The starting design is a 66-residue minibinder with a helix and three strands, and it has no reliably predicted position on its target, a TonB family domain protein from Capnocytophaga. All structures and shifts in binding described here come from computational assessment of predicted interfaces, not from measurement.

Target sequence: MKAIKTLVTSILLVATFATTQAQDSKAVDINNTSVVKQKPHCLHYQSIYTTKEANFDECLNDWIVNNLNYPQEALNKKIKGNVKVYYLIDKKGNFSVQKVEGEPILAAEGKRLFQKFPKMAPAKDAQGREIDVQGIYPLEFDFDVVK

Starting design: MKKTEDELRRIAREAAEELARERGFDPDSAVVKFYSPPHVDPDGWLQFVVLLPGGQIVIMRAKVDQ

Co-folded model of the target and the binder:
């Protein structure tokens, strides 16, 4: 009773902020199969190649195919290369970009790509609890001036 | 005359197979995807995505004569 009251009354506000910040920084690696027993998946996403509810990889691939654009300025300047999108999917299923590494013009597109990414079913651990997960999504921009 | 969707799919397929071969993969391992029916933009570019083994995703642009 004493610890609960202390946390609720005065420390709750500070603990809530610290817990929220710590939770974001302590997200589980999505590929850590010892903790992540169910990866996130799309809700009501339709794919030309998959079932109604696509798995995580299918969901990301289909979103990228339908939304990724090669920036015209980068194409005109013959800028190509690899971008790494660092993402978080929280226990409520919200997808957010933490940072993007790569050529600035391409990195800006990598960030824009996910700004409207829809809410997902969150990842779950072995006890069926929703958990925060994080990962890195590699994107490559290339072009062929042929034919 | 504008190229048909089938012709654009063929162009993208050939580019994807060349990319796969260049990177040491079986050409048949490349998967080509479009975010809408294939089309050439006003500047003459066809955009598509190539999926390669090892989780490689390449956004591609190819200049197309129409």
């Amino acid at each position: 009773m004493k610890a609960i009251k202390t946390l609720v009354t005065s420390i709750l506000l500070v603990a809530t902020f610290a817990t929220t910040q710590a939770q974001d920084s302590k997200a589980v690696d999505i590929n850590n199969t010892s903790v992540v027993k169910q990866k996130p998946h799309c809700l009501h996403y339709q794919s030309i190649y998959t079932t109604k509810e696509a798995n995580f990889d299918e969901c990301l691939n289909d979103w990228i195919v339908n939304n990724l654009n090669y920036p015209q300025e980068a194409l005109n300047k013959k800028i190509k290369g690899n971008v790494k999108v660092y993402y978080l999917i929280d226990k409520k299923g919200n997808f957010s970009v933490q940072k993007v590494e790569g050529e600035p013009i391409l990195a800006a597109e990598g960030k824009r790509l996910f700004q409207k990414f829809p809410k997902m079913a969150p990842a779950k651990d072995a006890q069926g609890r929703e958990i925060d997960v994080q990962g890195i999504y590699p994107l490559e921009f290339d072009f062929d001036v042929v034919k | 005359m504008k190229k048909t969707e089938d012709e654009l799919r063929r162009i993208a397929r050939e580019a994807a197979e060349e990319l796969a071969r260049e990177r040491g993969f079986d050409p048949d391992s490349a998967v080509v995807k479009f975010y809408s029916p294939p089309h050439v933009d006003p500047d003459g570019w066809l955009q598509f995505v190539v999926l390669l083994p090892g989780g490689q995703i390449v956004i591609m642009r190819a200049k197309v004569d129409q």

Each variant makes one change to the current lead, which at first is the starting design. The first is K to M at position 63, in the binder's third strand, where the lysine has no contacts that can be trusted. The change probably leaves the binder holding the target about as tightly, according to the prediction. M63 lies against target V145 and forms backbone hydrogen bonds with target D144 and V146, but such bonds do not require methionine. K63 stays.

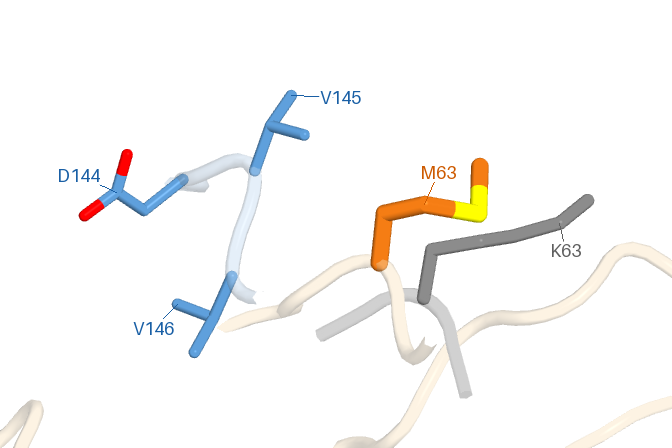
K to M at position 63 beside target D144, V145 and V146, with the old side chain gray, the new one orange and target residues blue. Throughout, dashed lines are the polar contacts of just the one model drawn; the text follows the consensus of the predictions, so the two can differ.

Next comes R to M at position 23, in the binder's helix, where the arginine likewise has no assignable partner. Under this change, predicted affinity moves downward. The variant also lacks a settled position, so contacts cannot explain the decline. R23 is retained.

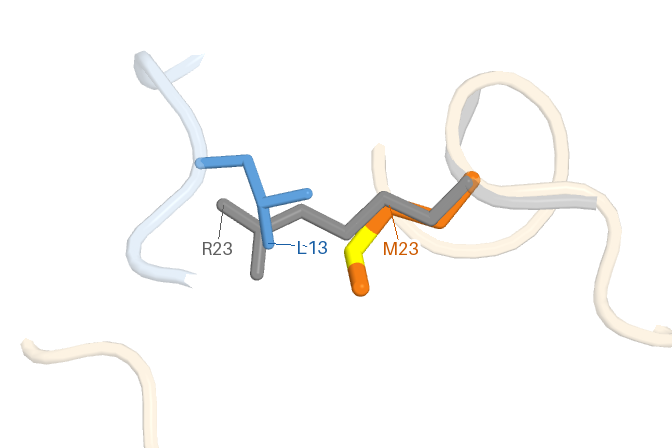
R to M at position 23 with target L13, the old binder superimposed on the new pose.

R to P at position 61 alters another third-strand residue whose contacts are uncertain. When it is introduced into the current lead, computed binding holds roughly steady. P61 rests against target Y70, L75 and F143, with a backbone hydrogen bond to target D144. These contacts bring no clear advantage, and the proline is not kept.

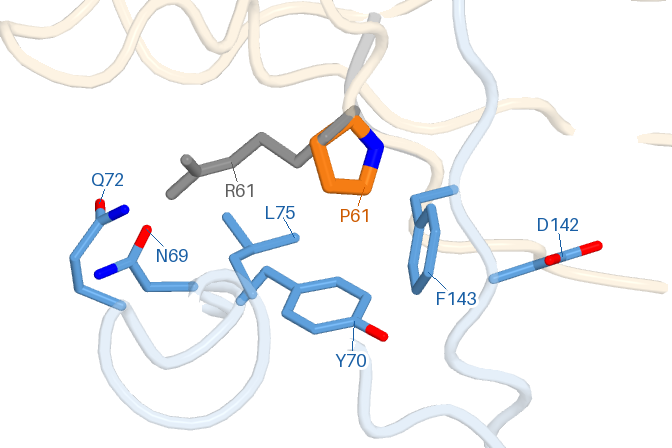
R to P at position 61, near target Y70, L75 and F143.

D to L at position 43 replaces an acidic loop residue, with no dependable contacts, by a hydrophobic one. The takeaway is that predicted binding stays about level. The binder's placement remains unresolved, so little can be inferred about the loop, and D43 stays.

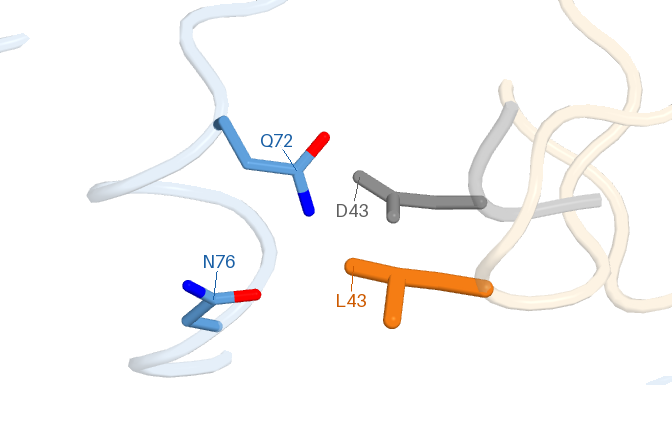
D to L at position 43, with target Q72 and N76.

I to M at position 59 exchanges a branched third-strand side chain, its partners unknown, for a more flexible one. Taken on its own, the change appears about neutral for modelled binding. There is still no trustworthy arrangement of the two proteins to interpret, and the lead is unchanged.

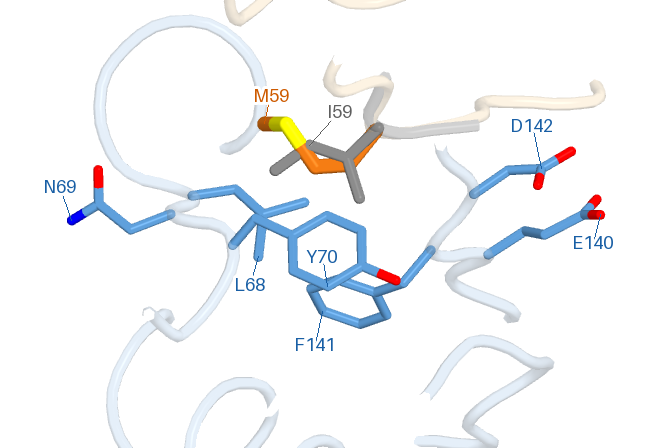
I to M at position 59, with target L68, Y70 and F141.

In the same strand, I to T at position 57 substitutes a smaller side chain bearing a hydroxyl for an isoleucine with no established contacts. This is predicted to leave the binder gripping the target far more tightly. The complex now has a defined arrangement: T57 nestles against target Y137 and L139, hydrogen-bonds to Y137, and pairs its backbone with that of target E140. Threonine keeps the branching that suits a strand, and its size and hydroxyl probably help the binder's strand settle alongside the target's. This variant becomes the current lead.

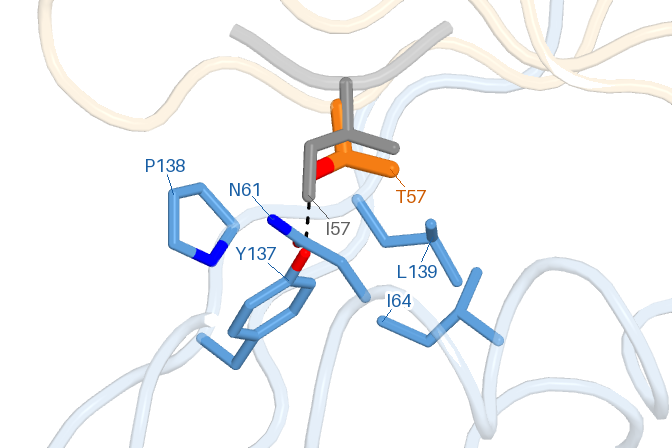
I to T at position 57, among target I64, Y137 and L139.

The next variant has R to A at position 61. In the lead, R61 touches target Y70 and L75, hydrogen-bonds to the backbone of Y70, and pairs through its own backbone with target D142 and D144. Under this change, computed affinity moves sharply upward. A61 gives up the bond to Y70 but preserves the other contacts. Nearby, binder Q47 trades a hydrogen bond to the backbone of target L68 for packing against L68 and Y70, binder D43 meets target Q72, and binder I59 leaves target N69. Removing the long arginine may let its neighbors fit better. Proline brought no such benefit, but it constrains the backbone and was tried without T57. A61 is carried forward with T57.

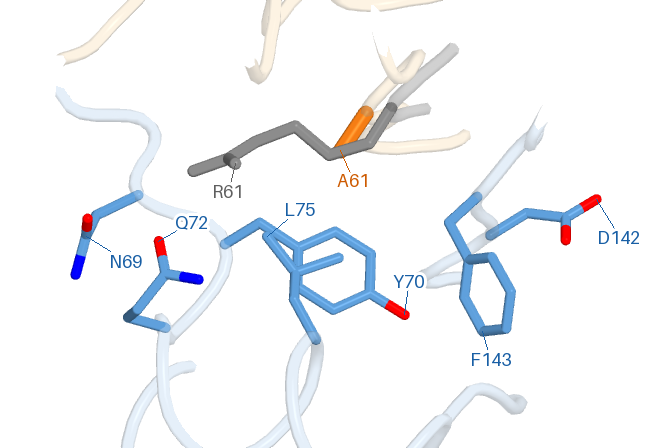
R to A at position 61, near target Y70, Q72, L75 and D142.

I to H at position 59 replaces a side chain that now sits among target I64, L68, Y70, L139 and F141, while its backbone pairs with target E140 and D142. When histidine enters the lead, predicted binding declines steeply. H59 keeps the pairing, reaches target N69 and hydrogen-bonds to the backbone of Y70, but loses I64 and L139. A flat, polar ring seems a poor substitute for isoleucine in this hydrophobic pocket, so I59 remains.

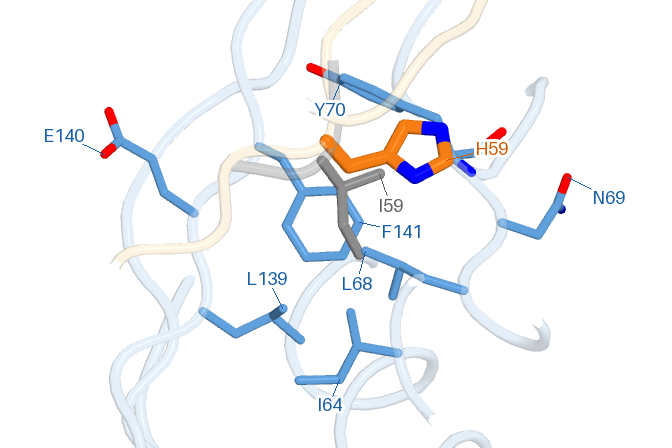
I to H at position 59, among target I64, L68, Y70, L139 and F141.

In the binder's second strand, V to W at position 49 enlarges a residue that touches target V65. The predicted result is that binding deteriorates greatly. W49 reaches target I64, V65 and L68, yet binder K33, Q47 and L51 lose their respective contacts with target V65, L68 and N61. The bulky ring probably props the surrounding sheet away from the target helix. Valine is retained.

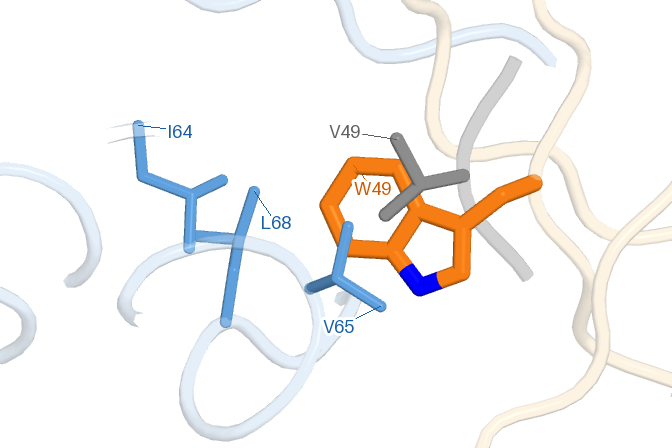
V to W at position 49, facing target I64, V65 and L68.

D to Y at position 65 changes a residue near the binder's C terminus that only grazes target K147. By itself, the change appears to make little difference to computed binding. Y65 merely brushes target V145, suggesting that this position lies too far toward the rim to matter much. The lead stays as it is.

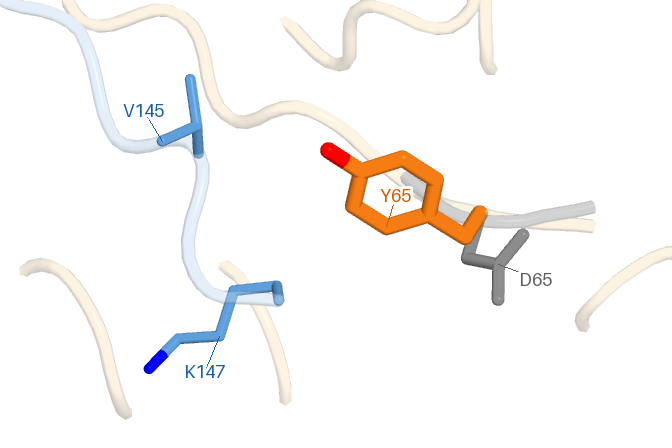
D to Y at position 65, near target V145 and K147.

V to R at position 58 puts a positive charge on a third-strand residue that rests against target E140. The binder is expected to hold the target far less tightly as a result. R58 does form a salt bridge with E140, but binder T57 and I59 both lose target L139, and I59 also loses target Y70. The charge pair apparently cannot repay the disturbed packing on either side, and V58 stays.

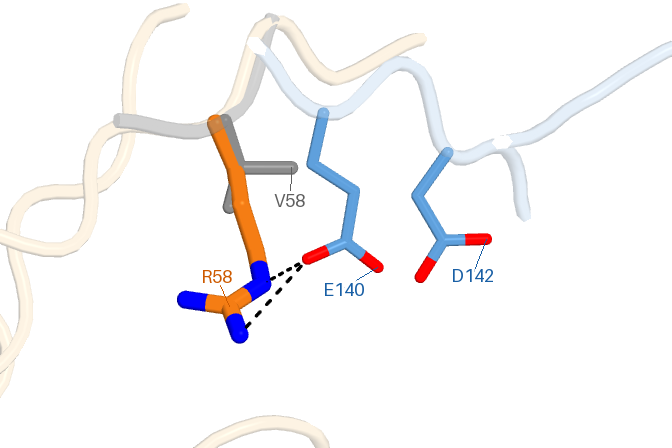
V to R at position 58, beside target E140 and D142.

L to V at position 51 shortens a second-strand side chain that leans on target N61. With this change, modelled affinity moves downward. V51 scarcely reaches N61, so the likely cost is lost packing against the target helix. The lead keeps its leucine.

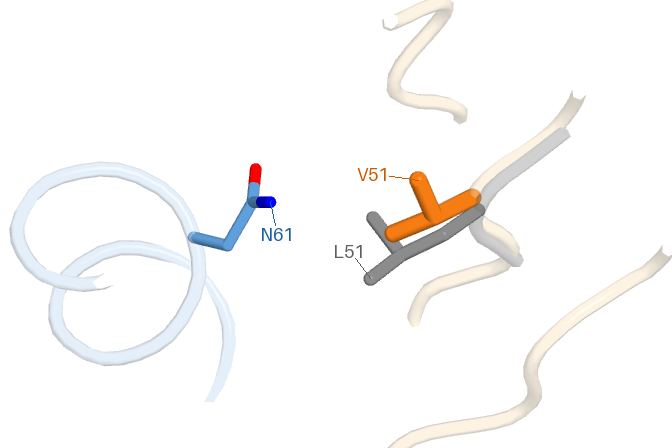
L to V at position 51, facing target N61.

I to E at position 59 places an acid where isoleucine contacts target I64, L68, Y70, L139 and F141. When it is introduced, predicted binding falls a long way. E59 retains the backbone pairing and touches target N69 but, like histidine, loses I64 and L139. Holding a charge among hydrophobic side chains probably adds to the penalty, and the change is dropped.

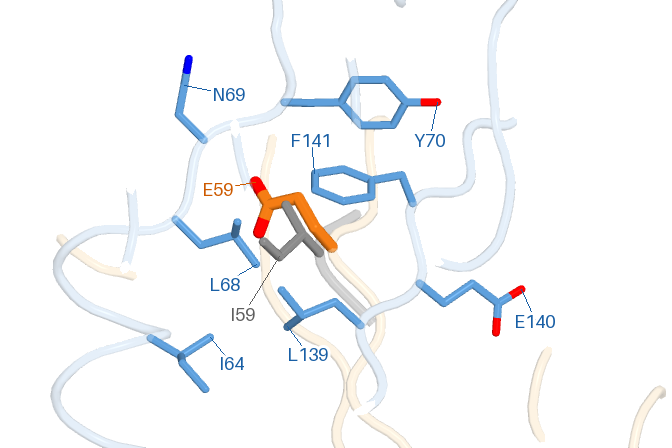
I to E at position 59, among target I64, N69, Y70, L139 and F141.

Y to T at position 35 removes an aromatic ring from a binder loop, where it lies against target N66. The takeaway here is that computed binding holds about steady. T35 makes only glancing contact with target V65 and N66, which suggests that the ring contributes little. With no clear gain, Y35 remains.

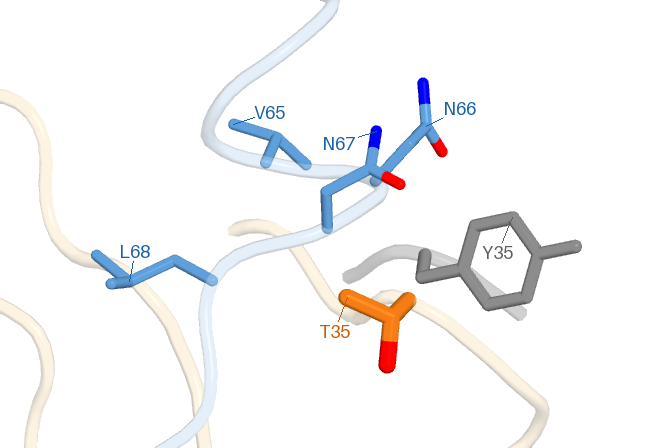
Y to T at position 35, near target V65 and N66.

R to E at position 23 reverses the charge of a helix residue that, in the current lead, forms a salt bridge with target E140. Taken alone, the reversal appears to disfavor binding in the prediction. E23 puts a negative charge close to E140, and the likely repulsion, together with the lost bridge, seems to outweigh a new hydrogen bond from binder Q56 to that residue. The earlier methionine result also fits a preference for positive charge. R23 stays.

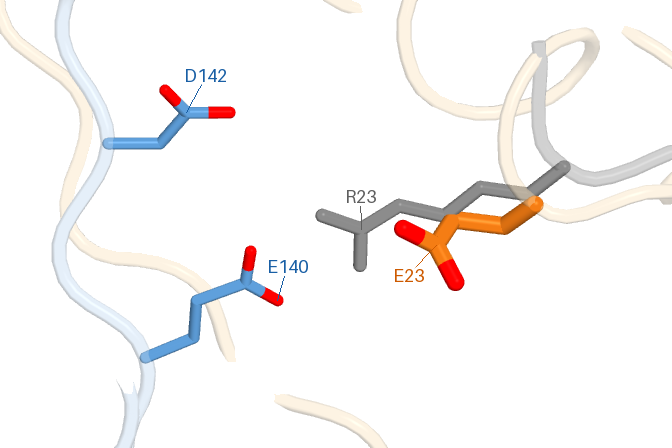
R to E at position 23, near target E140 and D142.

T to W at position 57 puts a large ring where threonine touches target Y137 and L139 and hydrogen-bonds to Y137 and the backbone of E140. The prediction is that this leaves the binder much more loosely attached. W57 lies against target N61, I64 and V65 instead, losing all of those strand contacts, while binder L51 and I59 lose target N61 and I64 respectively. Along with the original isoleucine, this suggests a site suited to a compact side chain with a hydroxyl. T57 is kept.

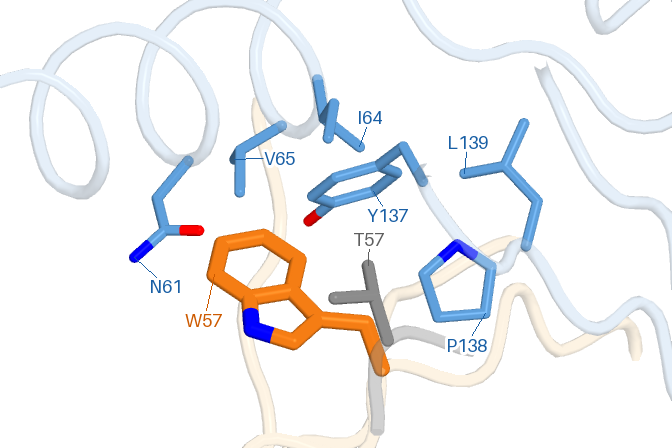
T to W at position 57, with target N61, I64, V65, Y137 and L139.

I to F at position 59 offers an aromatic side chain to the pocket that isoleucine occupies between target I64, L68, Y70, L139 and F141. Under this change, predicted affinity drops sharply. F59 keeps the backbone pairing but loses I64 and L139, just as histidine and glutamate do. Hydrophobic character alone seems insufficient, and isoleucine's branched shape is probably what reaches that side of the pocket. I59 stays.

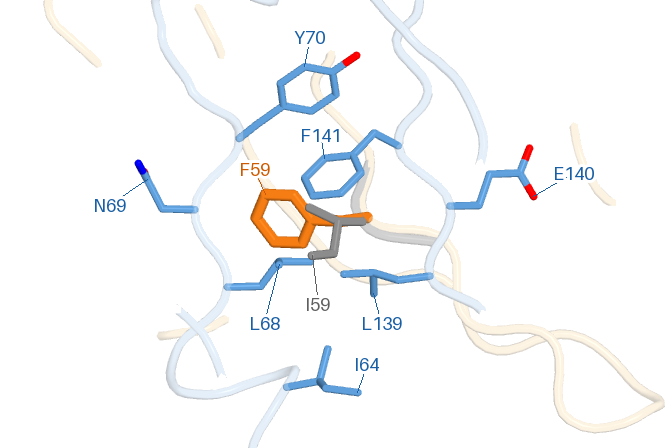
I to F at position 59, among target I64, L68, Y70, L139 and F141.

L to F at position 51 introduces a ring where leucine meets target N61. When it is added to the current lead, modelled binding improves. F51 spans target N61 and V65, while target L68 gains contact with binder V49 and loses it with binder I59. Valine, leucine and phenylalanine rank in order of size here, plausibly because a larger side chain covers more of the helix. F51 joins T57 and A61 in the lead.

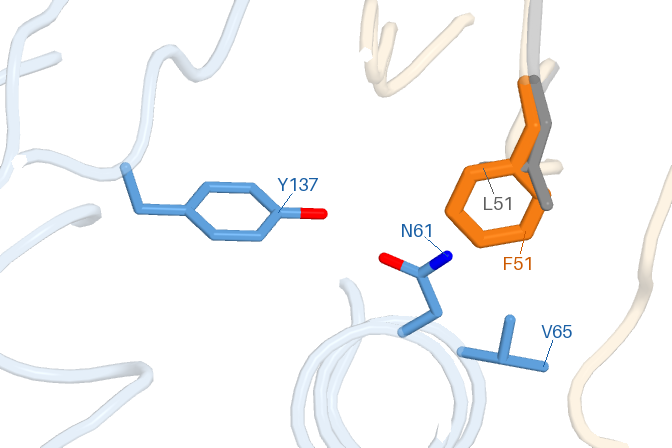
L to F at position 51, near target N61, V65 and Y137.

A to R at position 61 restores arginine, now alongside F51, where alanine touches target Y70 and L75 and pairs with the backbone of target D142 and D144. The computed upshot is that binding deteriorates. R61 regains its hydrogen bond to the backbone of Y70, and binder I59 picks up target L68 and N69. However, binder D43 no longer rests against target Q72, nor binder Q47 against target L68 and Y70. This supports the idea that arginine hinders its neighbors' packing, and A61 is retained.

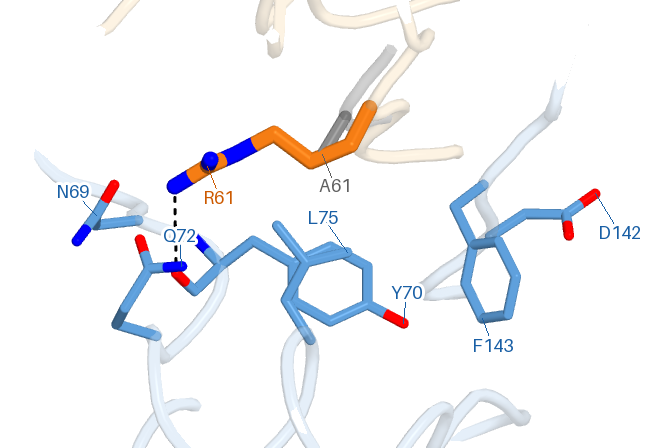
A to R at position 61, near target N69, Y70, Q72 and L75.

The best design overall combines I to T at position 57, R to A at position 61 and L to F at position 51. It has a confidently modelled interface and is predicted to bind far better than the start.

Final design: MKKTEDELRRIAREAAEELARERGFDPDSAVVKFYSPPHVDPDGWLQFVVFLPGGQTVIMAAKVDQ

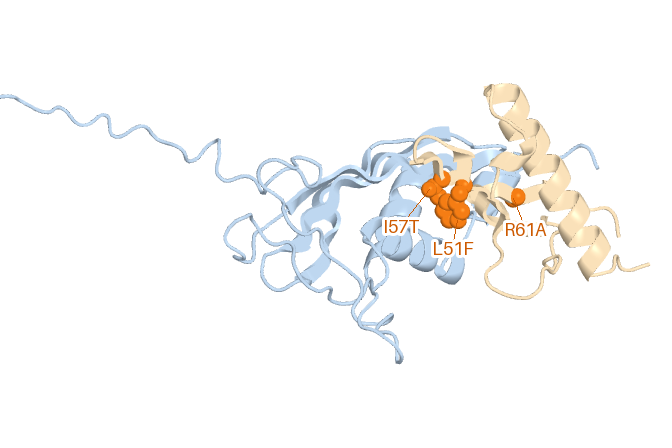
The final complex, with the target pale blue, the binder pale orange and the changed side chains F51, T57 and A61 as orange spheres.

The predictions favor a binder whose third strand, through positions 57, 59, 61 and 63, pairs with the backbone of target E140, D142 and D144. Along that strand they prefer a small, hydroxyl-bearing threonine at 57 against target Y137, a branched isoleucine at 59 reaching target I64 and L139, and a compact alanine at 61 beside target Y70 and L75. Valine at 58 appears to preserve the packing on either side.

Against the target helix, they favor a small valine at binder position 49 and a broader phenylalanine at 51, while a positive charge at 23 complements target E140. Binder W45 and Q47 add contacts around target L75, F143 and Y70, though neither is varied, and loop positions 35 and 65 tolerate the changes tried. The choices to avoid are tryptophan at 49 or 57, isoleucine at 57, a ring or an acid at 59, arginine at 58 or 61, a shorter side chain at 51 and loss of the positive charge at 23. On this surface, an added hydrogen bond or salt bridge is not expected to help if it costs the packing around it.